The target is DNA polymerase III PolC-type, possibly a single domain of it.

Target sequence: MGLDFTAIDFETANSSSASACSVGLARVRDGRVVASEGWLIRPPDGHDRFFEINVGIHGIRASDVDTAQTWSEQLPRLLDFVGDDVLVAHNAGFDMRVLRSACEATGHVPPPARYLCSVHVARKTYDLPSYRLPFVAAAAGHLDFAHHDATADALACAQIVIDAAARAGAGDLIELAMLLGVRIPQIPQPVPASAA

Starting nanobody, numbered sequentially along the chain: QVQLVESGGGLVQAGGSLRLSCTASGYTISIFGMAWYRQAPGKERELVAAISRAGGTRYADSVKGRFTISRDNTKNTVSLQMDSLKPEDTAVYYCNAVRQYRGSPGLEEFWGQGTQVTVSS

The predicted pose of the binder on its target:
């Protein structure tokens, strides 16, 4: 077992955490990116208004997602890609909240994945004026990517953690967290009905 | 299947030294990150020292410069050399082995039974 995880990045249509309009994924095995995918998502009803500030950031408009799969329709594809991996995201609390909220808004149980924040990793690895994704990616040697494209952002996030693990001498993600003193929390799960 | 057995605990006067040892059976430690934790009465269990498969280390601030973690994969042991002991180091010390696991819950973790260290003033 080596350095294995899936990096994930969401773009959102508005301030609702359920408003995912694209996802990017990068699978890492033994410290190397072995697959990446990304696709547009039509946000759930009630969470599907596109704010101009969001569109200005990522370039995705309501018309771009008219023919995209809904959250429910694409969720099996997302879960199949991530499998049982630990998830990694830049400012991971945001992406995990999106994953959880979009699942809850559509009647799905969120996956019981653990996650690691690459901002927290970066703060323990690099001394930078900013820990925004482009600054940290540059420090990790990952230059000239299409920031605010979900797939490109997921790939940059993966490269940050790969570089951090190499610098720390970590053989897997758990060792990285142990050596840096960062946590790998689990996505909050609903209380099982049988407990009632 | 996997057992971690700690040894080397006991009573020592302040300023003294102890060497804790943890021997694994059922698994080779070469595939695990290894750590020592401690728990004093009424306190939470805390990390003391950690060592990766590749020899990277981390220490709690309270023990830096006094404690040294090491591993010997050929003897399947991890050790904690504790020098300049203080009464505040009094605790049960636990050996811990971890690795990333492909499956739920994403990690594999084992604990020893613990060994008491008591530092008298």
């Amino acid at each position: 077992m080596g350095l294995d995880f899936t990096a994930i990045d969401f773009e959102t249509a508005n301030s609702s955490s359920a408003s995912a309009c694209s996802v990017g994924l990068a699978r890492v095995r033994d410290g190397r990116v072995v697959a990446s995918e990304g696709w547009l998502i039509r946000p759930p009803d009630g969470h599907d208004r596109f704010f101009e500030i969001n569109v200005g950031i990522h370039g995705i408009r309501a018309s771009d997602v008219d023919t995209a799969q809904t959250w429910s329709e694409q969720l099996p594809r997302l879960l199949d890609f991530v499998g049982d991996d630990v998830l990694v995201a830049h400012n991971a609390g945001f992406d995990m909240r999106v994953l959880r909220s979009a699942c809850e808004a559509t009647g799905h149980v969120p996956p019981p994945a653990r996650y690691l924040c690459s901002v927290h990793v970066a703060r323990k690895t690099y001394d930078l004026p900013s820990y925004r994704l482009p600054f940290v990616a540059a420090a990790a040697g990952h230059l000239d990517f299409a920031h605010h494209d979900a797939t490109a952002d997921a790939l940059a996030c993966a490269q940050i953690v790969i570089d951090a693990a190499a610098r720390a001498g970590a053989g897997d993600l758990i060792e990285l967290a142990m050596l840096l003193g960062v946590r790998i929390p689990q996505i909050p799960q609903p209380v099982p009905a049988s407990a009632a | 299947q996997v057992q971690l057995v700690e040894s080397g605990g006991g009573l020592v006067q302040a300023g003294g030294s102890l060497r804790l040892s943890c021997t694994a059976s059922g698994y080779t430690i070469s595939i695990f990150g290894m750590a020592w934790y401690r728990q004093a009465p009424g306190k939470e269990r805390e990390l003391v020292a950690a060592i990766s498969r590749a020899g990277g280390t981390r220490y709690a601030d309270s023990v830096k410069g006094r404690f040294t973690i090491s591993r010997d994969n050929t003897k399947n042991t991890v050790s904690l050399q504790m020098d300049s002991l203080k009464p505040e180091d009094t605790a049960v010390y636990y050996c811990n082995a971890v690795r990333q696991y492909r499956g739920s819950p994403g990690l594999e973790e084992f604990w020893g039974q613990g060994t008491q260290v008591t530092v008298s003033s």

All structures and binding changes here are predicted by computer rather than measured.

Q: Binder Ser104, in CDR3, only grazes target Asp84. True or false: the S104P variant is predicted to bind less tightly than the starting design?

A: False; predicted binding is tighter, and this becomes the best design so far. Pro104 also just grazes Asp84, and binder Arg53 loses a hydrogen bond to the backbone of target Gly171. The contacts do not explain the gain, though proline may steady the loop.

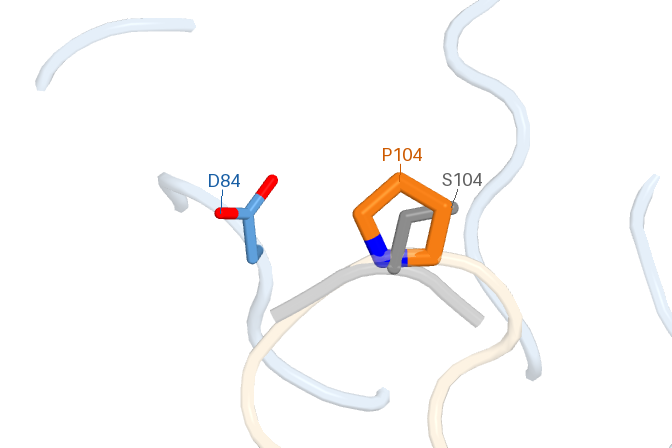
S104P beside target Asp84, with the old side chain gray, the new one orange and target residues blue. The close-ups each come from a single predicted structure, whose polar contacts are dashed; the discussion ignores those that don't recur across predictions.

Q: Binder Arg58, in CDR2, hydrogen-bonds to the backbone of target Met178 and lies against Leu179 and Leu180, while Val98, in CDR3, rests on target Ile174. Will predicted binding be less tight after R58G and V98A?

A: No, tighter, and both substitutions are kept. The smaller residues make only faint contact, but binder Leu47 now meets target Met178, and binder Ala50 meets target Leu179. Removing bulk may let this hydrophobic stretch of helix settle closer, though neither substitution can be credited alone.

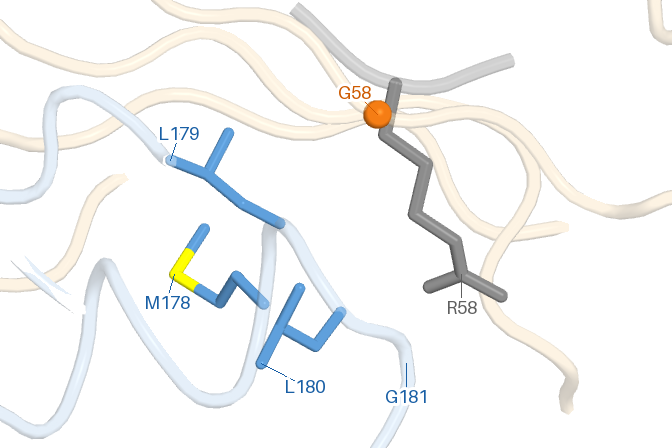
R58G near target Met178, Leu179 and Leu180.

Q: Binder Gln100, in CDR3, hydrogen-bonds to the backbones of target Asp4 and Leu173, bonds to Asp172 through its own backbone, and nestles against Asp172 through Ile174. Does Q100F weaken predicted binding?

A: Yes, greatly, and it is discarded. The model cannot place the variant reliably. A phenyl ring probably suits this site poorly, since it is bulkier and cannot reproduce the amide's hydrogen bonds.

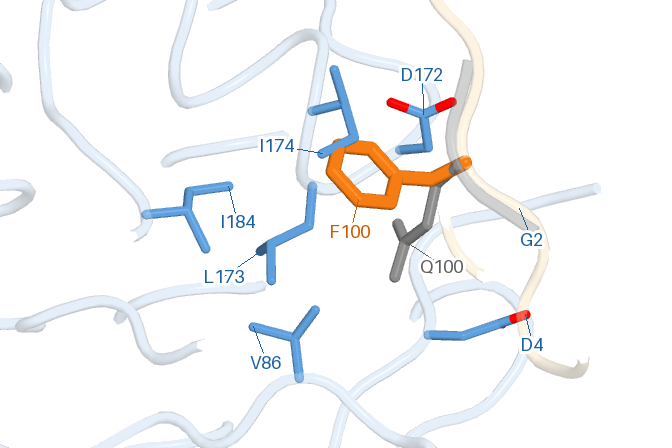
Q100F overlaid on the earlier pose, near target Asp4, Asp172, Leu173 and Ile174.

Q: Binder Gly58 just brushes target Leu179. True or false: the G58N variant is predicted to bind less tightly than the best design so far?

A: True, by a wide margin, so glycine stays. Asn58 hydrogen-bonds to the backbone of target Met178 and rests on Leu179, and CDR3 gains some contacts. However, binder Leu47 loses target Met178, binder Ala50 loses target Leu179, and the backbone of binder Gly33 no longer bonds to target Glu175. Like the original arginine, asparagine may make its own contacts at the expense of a closer fit nearby.

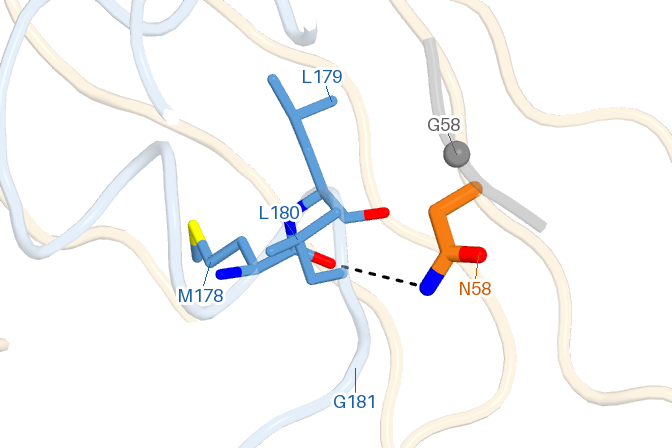
G58N near target Met178 and Leu179.

Q: Binder Arg99, in CDR3, has only slight contact with target Asp172 and Ile174. Will the modelled complex be less tight after R99F?

A: Yes, much less, and Arg99 is retained. No dependable binding arrangement emerges. Such faint contacts do not explain the loss; arginine may support the loop or complement the acidic target surface nearby.

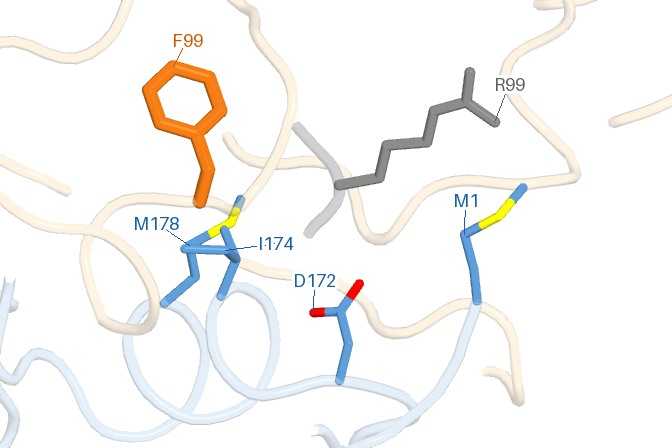
R99F overlaid on the earlier pose, near target Asp172 and Ile174.

Q: Binder Thr57, in CDR2, skims target Leu179. Does T57A make the nanobody a weaker binder in the prediction?

A: Yes, far weaker, so it is dropped. The variant's position on the target is uncertain. Threonine's branched side chain may help shape CDR2, but its slight target contact offers no explanation.

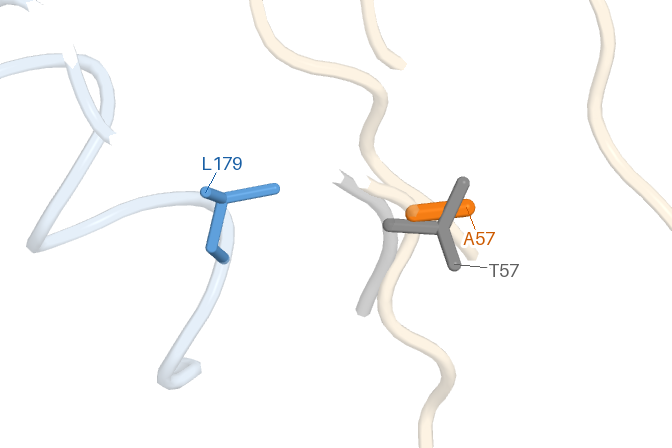
T57A overlaid on the earlier pose, near target Leu179.

Q: Binder Ala50, in CDR2, sits against target Met178 and Leu179. True or false: the A50V variant is expected to bind less tightly than the best design so far?

A: True, much less tightly, and alanine remains. The model finds no convincing fit. Valine matches the hydrophobic surroundings, but there may be room for little more than a methyl group.

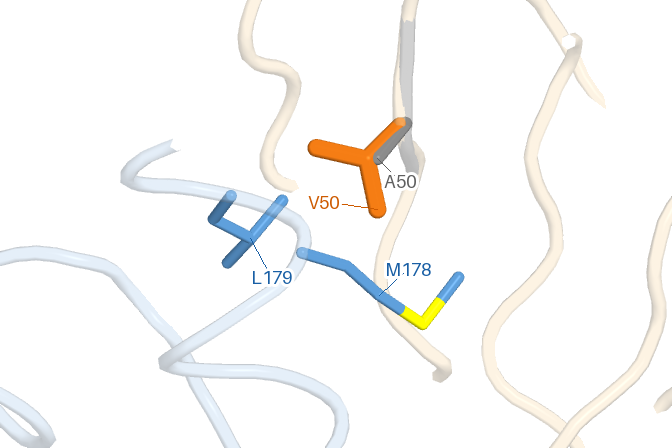
A50V overlaid on the earlier pose, near target Met178 and Leu179.

Q: Binder Gln100 ties into the target backbone at Asp4, Asp172 and Leu173. Binder Arg102, also in CDR3, forms a salt bridge with target Asp4 and lies against the like-charged Arg29. Will the target be bound less tightly in the model after Q100S and R102Y?

A: Yes, far less tightly, and neither is kept. Ser100 merely rests against target Asp172, and Tyr102 against target Asp4. Serine is probably too short for glutamine's hydrogen bonds, and tyrosine cannot form the salt bridge, but their shares of the loss cannot be separated.

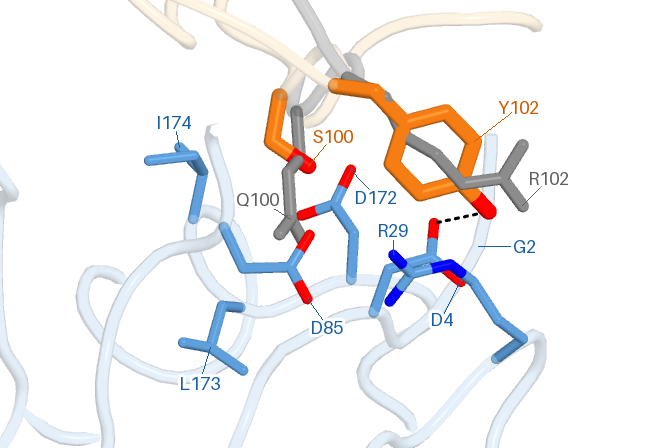
Q100S and R102Y near target Asp4, Arg29, Asp172 and Leu173.

Q: Binder Arg102 pairs with target Asp4, and binder Pro104 lies against target Asp84 in the current model. Do R102L and P104V together weaken predicted binding?

A: Yes, severely, and both are set aside. No trustworthy complex is predicted. Losing the positive charge, loosening the loop, or both could be responsible.

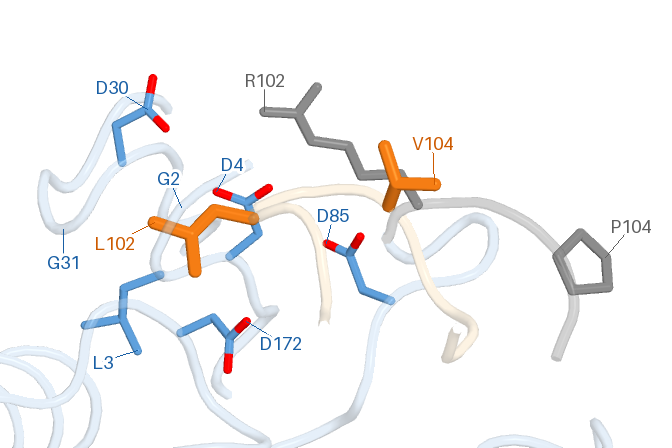
R102L and P104V overlaid on the earlier pose, near target Asp4 and Asp85.

Q: Binder Arg99 sits at the fringe of target Asp172 and Ile174. True or false: the R99T variant has weaker predicted binding than the best design so far?

A: True, much weaker, so Arg99 stays. Thr99 brushes the same residues, leaving the loss unexplained by contacts. Since a large aromatic and a small polar replacement both fare poorly, arginine's charge or its role within the loop may matter.

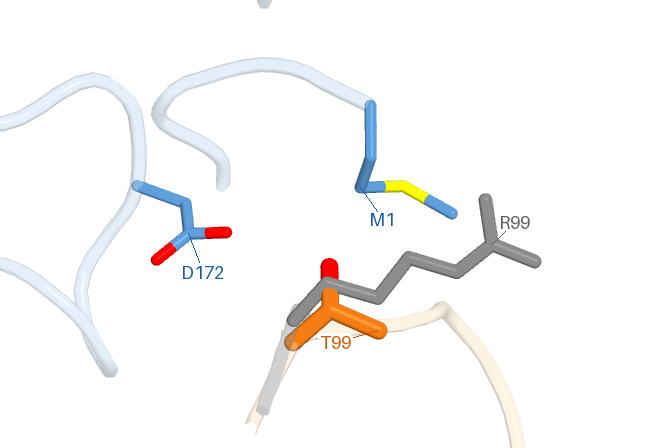
R99T near target Met1 and Asp172.

Q: Binder Ala98 lightly touches target Ile174 and Met178. Will predicted binding be less tight after A98L?

A: Yes, far less tight, and alanine is retained. Leu98 presses against both residues, and binder Gln100 and Arg102 reach target Met1. But binder Leu47 loses target Met178, and the backbone bond from Gln100 to target Asp172 disappears. The larger side chain seems to wedge its neighbours out of position.

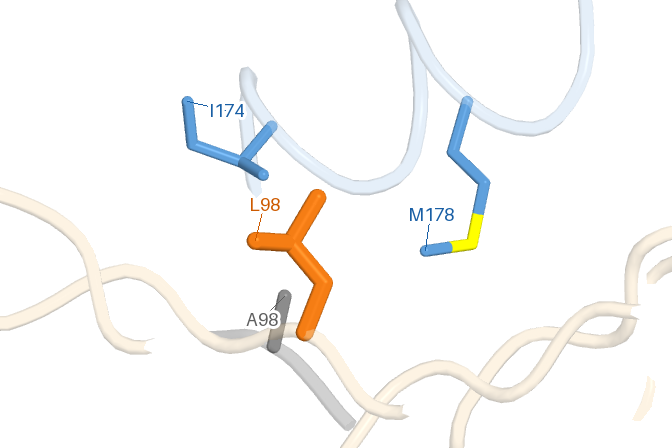
A98L near target Ile174 and Met178.

Q: In CDR2, binder Ser52 hydrogen-bonds to the backbone of target Gly169 and rests against Glu175 and Leu179, while binder Gly56 grazes target Ala168, Gly169 and Leu179. Do S52L and G56E make a weaker binder in the model?

A: Yes, far weaker, and neither is carried forward. The variant cannot be positioned with confidence. Leucine lacks serine's hydroxyl, and glutamate adds bulk and charge close to the target, so either could be at fault.

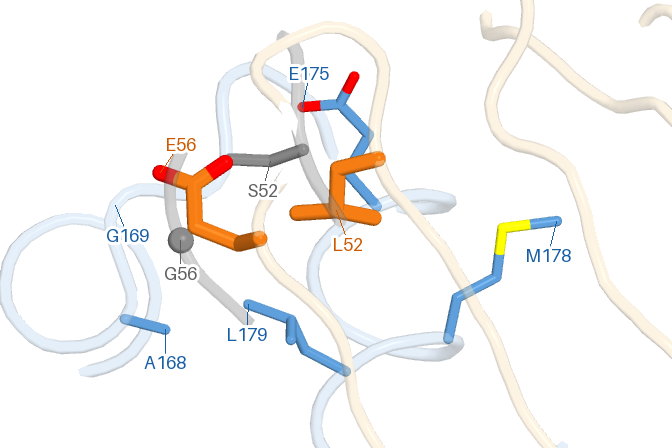
S52L and G56E near target Ala168, Gly169, Glu175 and Leu179.

Q: Binder Arg102 bridges to target Asp4 while lying beside target Arg29. True or false: the R102T variant is predicted to bind less tightly than the best design so far?

A: True, far less tightly, so arginine stays. The predicted placement is unreliable. This substitution isolates position 102 and suggests that a long, positive side chain reaching Asp4 outweighs any repulsion from Arg29.

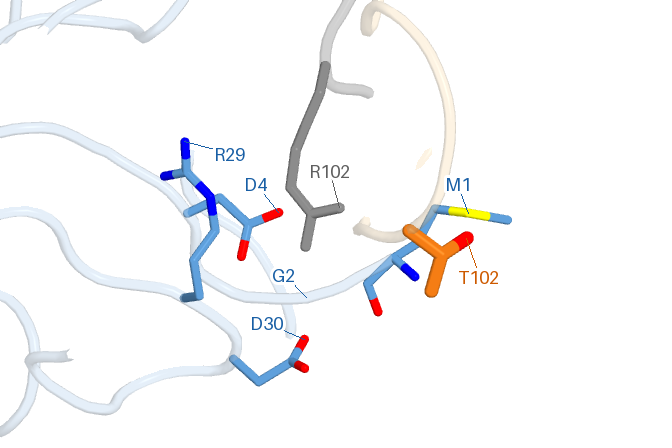
R102T overlaid on the earlier pose, near target Asp4 and Arg29.

Q: Binder Leu107, in CDR3, rests on target Ile174. Will the target be bound less tightly in the prediction after L107I?

A: No, more tightly, and this becomes the best design so far. Ile107 keeps the contact with Ile174, while binder Ala98 settles against target Met178 and binder Gln100 against target Met1. Shifting the branch point preserves size and hydrophobicity and may seat the loop more snugly.

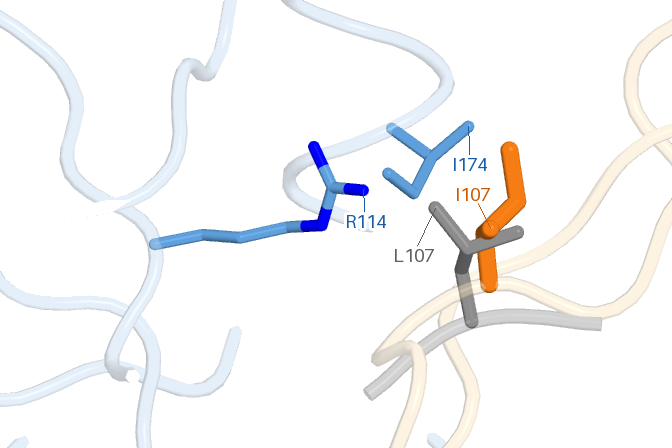
L107I near target Arg114 and Ile174.

Q: Binder Ala50 fits against target Met178 and Leu179. Does A50E weaken predicted binding?

A: Yes, greatly, and it is discarded. The model yields no reliable complex. Glutamate would push a charge against hydrophobic side chains, and the similar result with valine suggests that extra size is itself a problem.

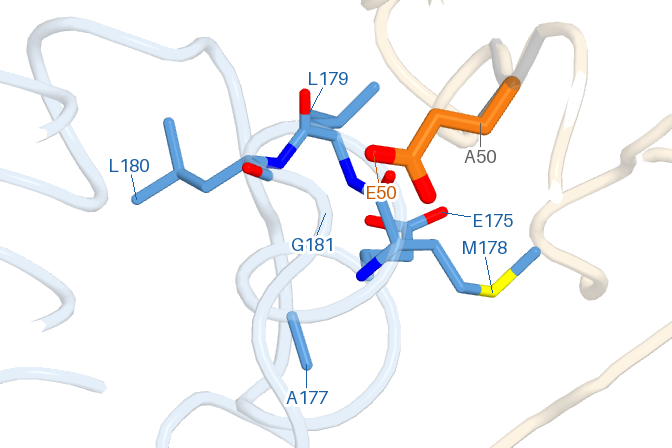
A50E overlaid on the earlier pose, near target Glu175, Met178 and Leu179.

Q: Binder Arg53, in CDR2, forms salt bridges with target Asp172 and Glu175 and bonds to Glu175 through its backbone, while binder Gly58 skims target Leu179. True or false: the variant with R53F and G58K is expected to bind less tightly than the best design so far?

A: True, much less tightly, and both are dropped. Where the variant would sit is unclear. Phenylalanine cannot pair with the acidic residues, and lysine restores bulk at position 58; either or both may account for the loss.

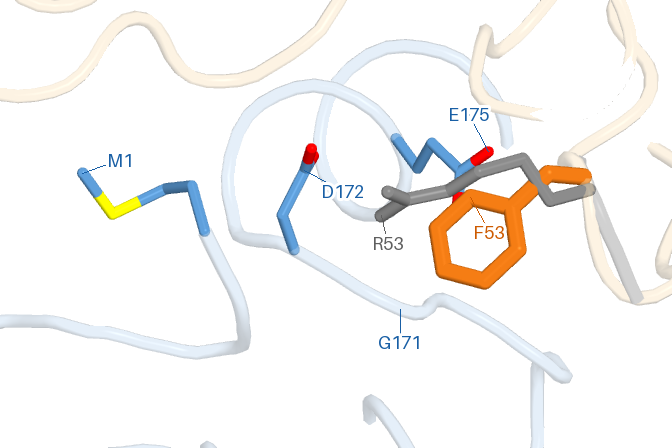
R53F overlaid on the earlier pose, near target Asp172 and Glu175.

The best design overall carries R58G, V98A, S104P and L107I. It is predicted to bind far better than the starting nanobody, with a confidently modelled interface.

Final sequence: QVQLVESGGGLVQAGGSLRLSCTASGYTISIFGMAWYRQAPGKERELVAAISRAGGTGYADSVKGRFTISRDNTKNTVSLQMDSLKPEDTAVYYCNAARQYRGPPGIEEFWGQGTQVTVSS

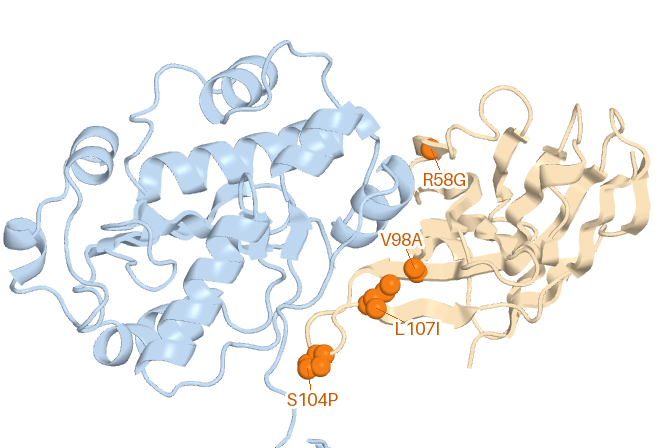
The whole final complex, with the target pale blue, the binder pale orange and side chains that differ from the start as orange spheres.

The predictions favor a close hydrophobic fit to target Ile174, Met178 and Leu179, supplied by binder Leu47, Ala50, Ala98 and Ile107. They favor small residues here: alanine at binder positions 50 and 98, and glycine at 58.

Around that patch, the favored design uses polar anchors. Binder Arg53 pairs with target Asp172 and Glu175, and binder Arg102 with target Asp4. The amide of binder Gln100 bonds to the target backbone at Asp4 and Leu173, as binder Ser52 does at Gly169. The backbones of binder Gly33 and Pro105 bond to target Glu175 and Arg114, respectively.

The predictions also favor proline at binder position 104 and keeping Thr57 and Arg99, despite their limited contact. They disfavor stripping the anchors of charge or hydrogen bonds, and adding bulk against the target helix, even when the larger side chain makes new contacts of its own.